# Mutating a minibinder against superoxide dismutase

A protein surface that mixes aromatic rings with acids and bases poses an awkward chemical problem. A binder has to cover the rings while finding partners for any polar groups it buries, often with side chains only a few ångströms apart. This site on superoxide dismutase is such a surface, with tyrosines, histidines and charged residues spread over helices and loops.

The target sequence: MPFELPPLPYPMDALEPYISKETLEYHYGKHHAAYVNNLNKLVEGKPEASKSLEEIIKTSSGSVLNNAGQAWNHTFYWKSMRPASAGGPPGAPGGGPPGAPGAPLREELESAFGGVEKFREAFAAAAAAHFGSGWAWLCFCKKSRSLFLLQTHDGATPFRDNPNCAPLLTCDLWEHAYYIDRRNDRKSYLDAWWSVVNWDFANENLKKAMQGSD

The starting 92-residue minibinder: GYWFTAEAQAPNELSDEYQLEFSVINKDHDNLGDDHPITKKFKELQKEYGLDWELKDNLGFELVYGLIAKDEEEFNKGIEFLEKLEKFVESQ

The two are predicted to dock like this:
């Protein structure tokens, strides 16, 4: 099997109470696993079996592309979150990330959106307005050297058609991400998701993107 | 049991397309294969309405379909399609 389901970065109950253990058992254990399994079946005995996910996403089409994109996106999604209690004192309300986003992400969010709170509002509004299944992204454009918001449809990734786009953070808008906990209420899912956002992951992605584009 | 979800959006400020999407998820994680009653019902409705739903995702236990309707008439047929499919899924 050329592709493996990566381990979750945390236990399946680590995002409680914002995203339930039951949701992770289903979303990671069934949905993410199925995309990886489908990709392995589709590429068995073919040149794609020796390519990275990113290479497959950039060069393939059809079912191969869809399953590769979904596998990549879900891995990025789990990394875009962190345990509700990480970095915070035990029992703190919200159990949010260790502080606010650090430099340089904080300054870039100020420049592009007017600050972290305005960024959150813009991101949530765009994600809530996105029709159907897809992904909401915070991205950095390596050419203009600025942050921007993007929504992709289905299993599409930000970088397939734009080599200057560096994804920093993503939120899954597929209903299987939130239907167990919140039914069709995407807005309440988005509100809860902020409590588990991994600002450090986004900031590290930004640092790498700033260096790579010089 | 099953989860059934559907969305429909007529043209607005963000898009000039008539868009529909639905998903069916088997809570037991068993496949919705070609012989499954829900899959058969979907195919029956597809023939009845003449709609070209695009398969967006097939995980076996989850099927997701989308439709970009060509006009309001087709959009309304899509809504009726979804209402009938939802009632059938709920009966399973």
């Amino acid at each position: 099997m050329p592709f493996e389901l990566p381990p979750l970065p945390y236990p399946m109950d680590a995002l409680e109470p914002y995203i339930s253990k039951e949701t992770l058992e289903y979303h990671y254990g069934k949905h993410h696993a199925a995309y990886v399994n489908n990709l392995n079946k589709l590429v068995e005995g073919k040149p794609e079996a020796s390519k990275s996910l990113e290479e497959i996403i950039k060069t393939s089409s059809g079912s191969v592309l869809n399953n590769a994109g979904q596998a990549w996106n879900h891995t990025f999604y789990w990394k875009s979150m962190r345990p509700a209690s990480a970095g915070g004192p035990p029992g703190a309300p919200g159990g949010g990330p260790p502080g606010a986003p650090g430099a340089p992400l904080r300054e870039e969010l100020e420049s592009a959106f007017g600050g972290v709170e305005k960024f959150r509002e813009a991101f949530a509004a765009a994600a809530a307005a996105h029709f159907g299944s897809g992904w909401a992204w915070l991205c950095f454009c390596k050419k203009s050297r600025s942050l921007f918001l993007l929504q992709t449809h289905d299993g599409a990734t930000p970088f397939r058609d734009n080599p200057n786009c560096a994804p920093l953070l993503t939120c899954d808008l597929w209903e299987h991400a939130y239907y167990i906990d919140r039914r069709n209420d995407r807005k309440s899912y988005l509100d809860a998701w902020w409590s588990v956002v991994n600002w450090d992951f986004a900031n590290e992605n930004l640092k790498k993107a700033m260096q790579g584009s010089d | 049991g099953y989860w059934f979800t559907a969305e429909a959006q007529a043209p607005n400020e963000l898009s000039d397309e008539y868009q529909l999407e639905f998903s069916v998820i088997n809570k037991d994680h068993d496949n919705l294969g070609d012989d499954h009653p829900i899959t058969k019902k979907f195919k029956e409705l597809q023939k009845e309405y003449g709609l070209d739903w695009e398969l967006k995702d097939n995980l076996g236990f989850e099927l997701v379909y989308g439709l970009i309707a060509k006009d309001e008439e087709e959009f309304n047929k899509g809504i009726e399609f979804l209402e009938k499919l939802e009632k059938f899924v709920e009966s399973q």

All structures and binding outcomes here were computational predictions, and none was measured. The starting binder met the target with its β-strands and nearby loops. Each new design was made from the best design so far and compared with it.

## Design 1: A8L and L20E

Combining A8L and L20E produced a large predicted loss. Binder residues A8 and L20, on the first and second strands, had only grazed the target's F131, and the mutant could not be placed on the target with confidence.

Strand side chains alternate between faces, and the neighbors of both residues pointed toward the target. Extra bulk or a new charge may therefore have disturbed the binder's own core, though neither mutation can be singled out.

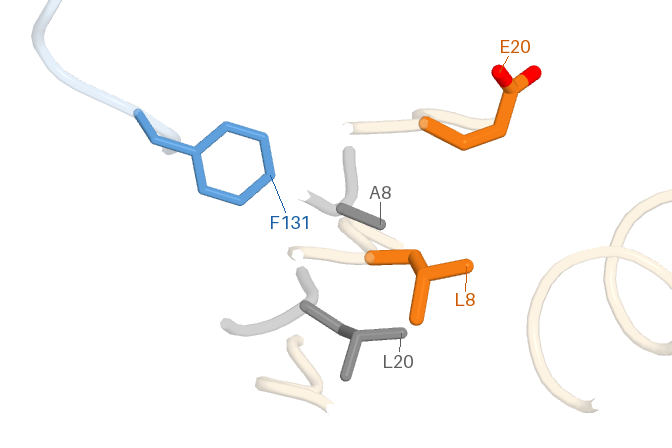
A8L and L20E near target F131, with old side chains in gray, new ones in orange and target residues in blue. In every panel, a dashed line is a polar contact in that particular model; the text counts only contacts that most of the models share.

## Design 2: F4W

F4W gave a predicted gain and became the best design so far. On the binder's first strand, F4 had brushed target Y179, while the tryptophan made no consistent target contact.

Elsewhere, binder I25 came to rest against Y179 and T5 left it. Binder E7 lost a hydrogen bond to the backbone of target G132, and E21 stopped packing against target S133. The larger ring may have adjusted how the sheet sat, but these contacts offer no clear explanation.

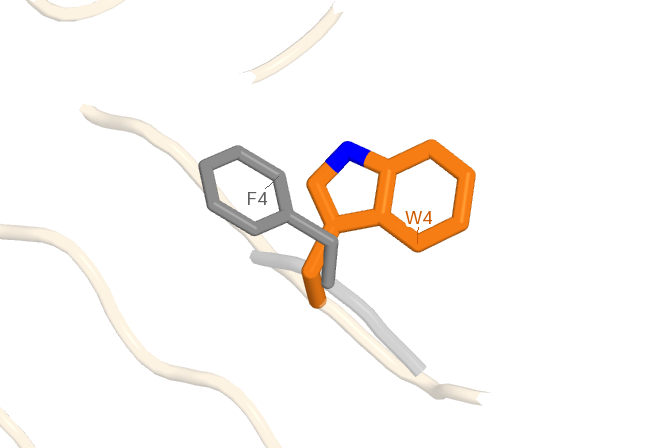
F4W, with no target residue close enough to be drawn.

## Design 3: K56N and D57L

A large predicted loss followed K56N and D57L, both on the third strand. Binder K56 had formed a salt bridge with target D154, and D57 had hydrogen-bonded to target Y35 and N66.

The asparagine only skimmed N66 and D154. The leucine still lay against Y35 and target W174 but could not hydrogen-bond, and binder F61 slipped off target A34. Losing matched polar partners probably hurt, although each mutation's share is unknown. Both were dropped.

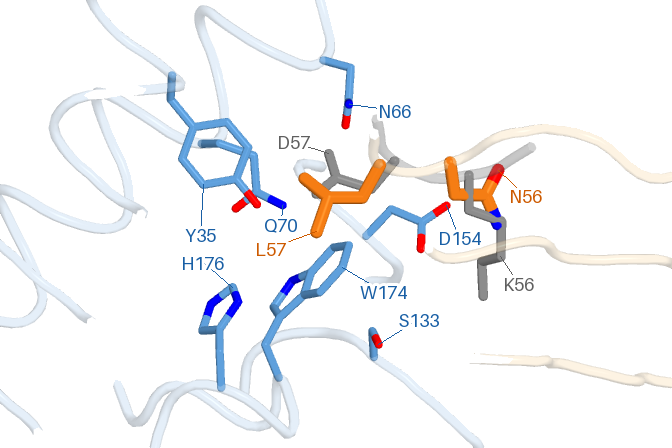
K56N and D57L among target residues including Y35, N66, D154 and W174.

## Design 4: F61W

F61W came out as a predicted loss, so phenylalanine stayed. From a binder loop, F61 had lain across K30, H31 and A34 on a target helix. Tryptophan kept K30 and H31 but missed A34. A small alanine leaves a shallow spot on a helix, which the compact phenyl ring seemed to fit better.

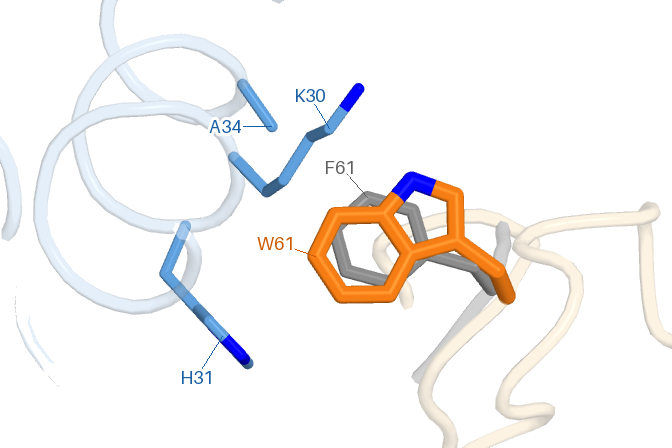
F61W beside target K30, H31 and A34.

## Design 5: E7K

Reversing a first-strand charge with E7K brought a predicted gain. Binder E7 had packed against target F131 while sitting close to another acid, target E175. Lysine preserved the packing and turned that likely repulsion into a salt bridge.

It also came near the target's positive R186, apparently a price worth paying. E7K joined F4W in the best design so far.

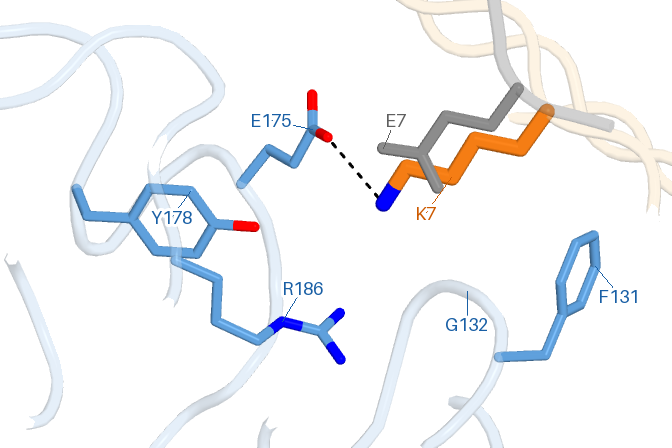
E7K with target F131, E175 and R186.

## Design 6: W3Y and T5S

Together, W3Y and T5S yielded a predicted gain, and both were carried forward. In the best design so far, binder W3 had rested on target Y179, R183 and N184. Tyrosine gave up N184 but added packing and a hydrogen bond with target E175. Further along the first strand, serine kept threonine's hydrogen bond to E175 while shedding its packing there.

Binder Y3, S5 and K7 now all engaged the same carboxylate. The added hydrogen bond is a plausible source of the gain, but neither mutation was tested alone.

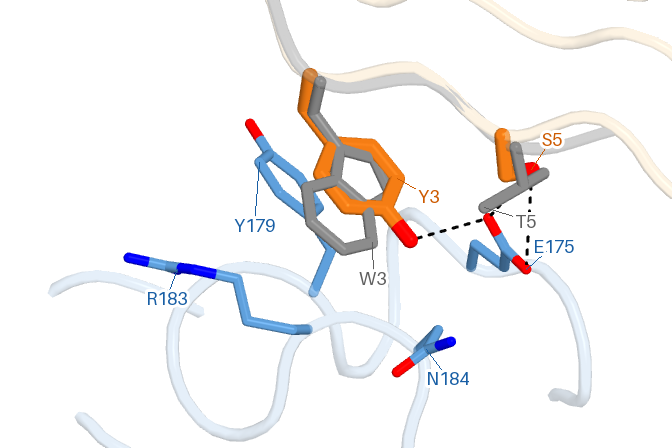
W3Y and T5S with target E175, Y179, R183 and N184.

## Design 7: H29F

H29F left predicted binding essentially unchanged and was not kept. Histidine at this binder loop position had packed against target Y26 and K30, and phenylalanine did likewise. A flat ring of modest size seemed sufficient, with or without nitrogens.

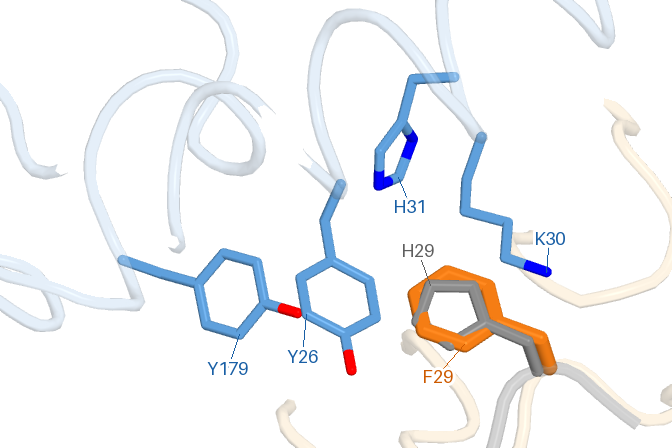
H29F near target Y26, K30, H31 and Y179.

## Design 8: Q9R

With Q9R, the prediction showed neither gain nor loss. On the first strand, arginine maintained glutamine's contact with target F131 and added a hydrogen bond to the backbone of target A129. Such a bond may barely repay the cost of displacing water and immobilizing a long side chain. Q9 remained.

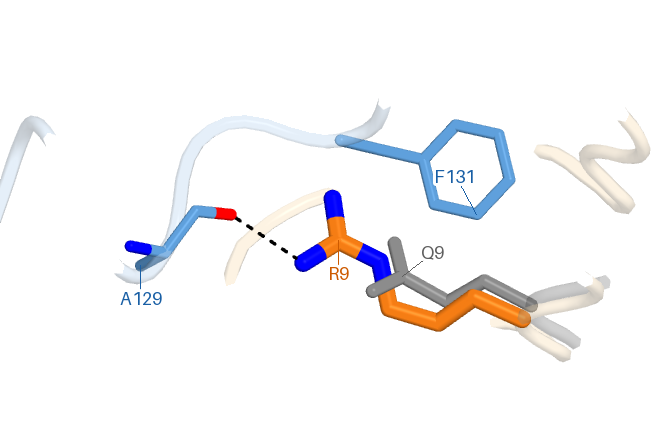
Q9R beside target A129 and F131.

## Design 9: Q9R and H29F

Pairing Q9R with H29F also made no appreciable predicted difference. Binder R9 again reached target F131 and the A129 backbone, while F29 lay against target Y26 and K30. Each behaved as it had alone, with no sign of cooperation, and the pair was set aside.

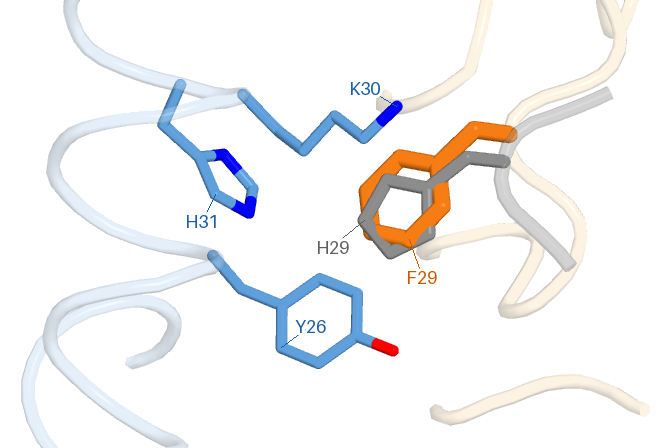
H29F in the double mutant, with target Y26, K30 and H31.

## Design 10: E62K

E62K led to a predicted loss and was discarded. From the fourth strand, binder E62 had hydrogen-bonded to target H31 and H176. Lysine retained a bond to H176 and leaned against target W174, but let go of H31. Binder Y3 also lost its hold on target E175.

A carboxylate can accept hydrogen bonds through both oxygens, which probably suited the paired histidines better than lysine's amine did.

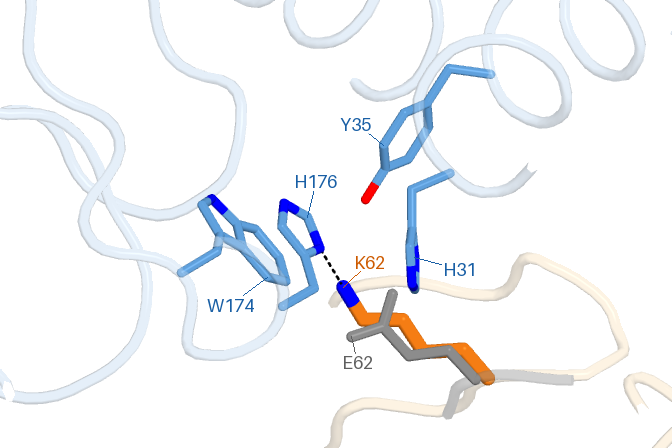
E62K among target H31, Y35, W174 and H176.

## Design 11: L14P

The result of L14P was a predicted loss, and leucine was retained. In its binder loop, L14 had made only glancing contact with target A129, and proline made no lasting contact. So small a change hardly explains the result. Proline's rigid backbone may have reshaped the loop between the first two strands.

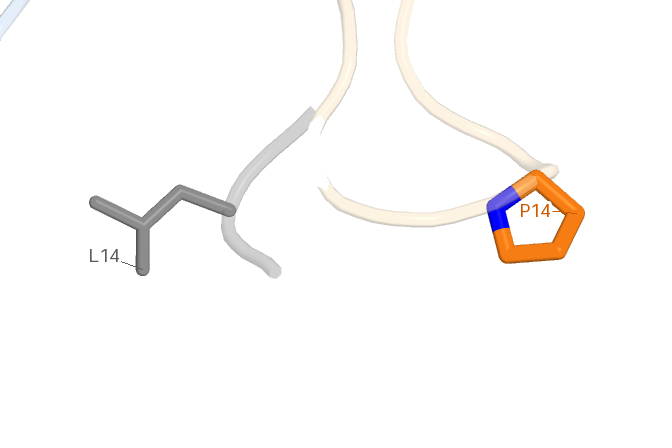
L14P, with the old binder laid onto the new pose and no target residue close enough to be drawn.

## Design 12: Y18W

Predicted binding held level with Y18W, which was not adopted. Neither ring at this binder loop position touched the target consistently, so the extra aromatic surface presumably had nothing there to cover.

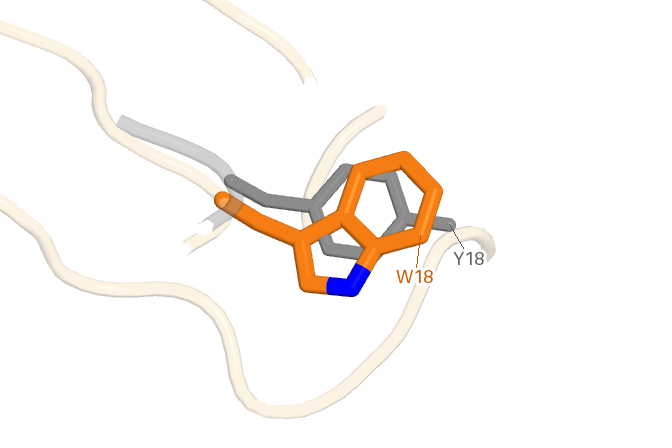
Y18W, with no target residue near enough to appear.

## Design 13: F61E

F61E caused a large predicted loss and went no further. Where the binder's phenylalanine had covered target K30, H31 and A34, glutamate made only faint contact with K30 and H31. The backbone of binder N58 also lost its hydrogen bond to target N38.

The nearby lysine might have looked like a partner for an acid, but no salt bridge appeared. Together with F61W, this suggests that the patch favors a nonpolar ring of the right size.

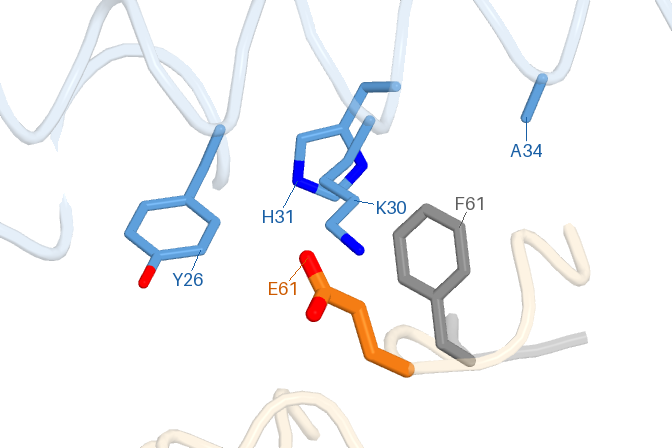
F61E near target Y26, K30, H31 and A34.

## Design 14: H29W

For H29W, the outcome was a large predicted loss, so histidine stayed. Tryptophan kept the loop's contacts with target Y26 and K30 and extended to target H31. However, binder E62 no longer packed against H31, and Y3 no longer packed against target E175 or R183.

Since phenylalanine had been tolerated, size was the likely problem. The double ring may have crowded its neighbors and shifted the binder.

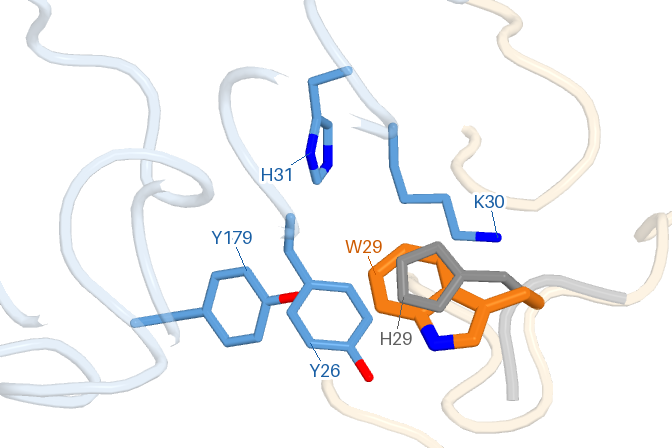
H29W with target Y26, K30, H31 and Y179.

## Design 15: A8T

A8T was neutral in the prediction and was not carried forward. Like alanine, threonine on the first strand only grazed target F131. Binder Y3 picked up a hydrogen bond to the backbone of target R183, without evident benefit. Position 8 thus tolerated a little more bulk, leaving open whether leucine would have fitted alone.

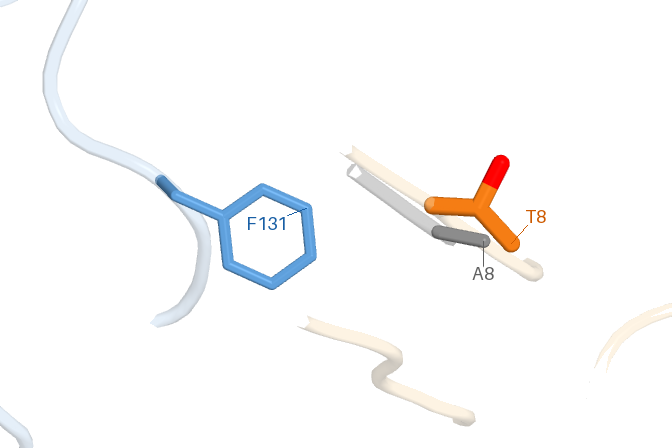
A8T near target F131.

## The final design

The best design overall was design 6, carrying W3Y, F4W, T5S and E7K. It showed a large predicted gain over the start, and its interface was modelled with confidence.

Its sequence: GYYWSAKAQAPNELSDEYQLEFSVINKDHDNLGDDHPITKKFKELQKEYGLDWELKDNLGFELVYGLIAKDEEEFNKGIEFLEKLEKFVESQ

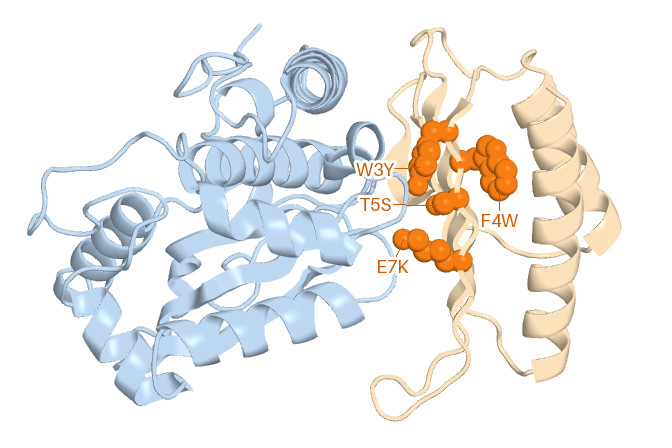
The final complex, with the target in pale blue, the binder in pale orange and side chains that differ from the start as orange spheres.

## What this target wants from a binder

Around target E175, the predictions favor hydrogen-bond donors and a positive charge, supplied by binder Y3, S5 and K7. Behind them, they prefer tryptophan to phenylalanine at position 4, apparently for indirect reasons.

At the target helix bearing K30, H31 and A34, they favor phenylalanine at binder position 61 and a single ring, histidine or phenylalanine, at 29. They also favor keeping the polar matches: binder E62 with target H31 and H176, K56 with D154, and D57 with Y35 and N66, though K56 and D57 were only changed together.

Binder Q9, Q19 and E21 covered target F131, with E21 also bonding to S133. Binder I25, L59 and V64 added nonpolar packing, and the N58 backbone bonded to target N38. Of these, only position 9 was varied, and arginine served about equally well.

The predictions argue against tryptophan at binder positions 29 or 61, glutamate at 7 or 61, lysine at 62, proline at 14, and the A8L and L20E combination. Throughout, they favor matching each patch in size and charge over simply adding contacts.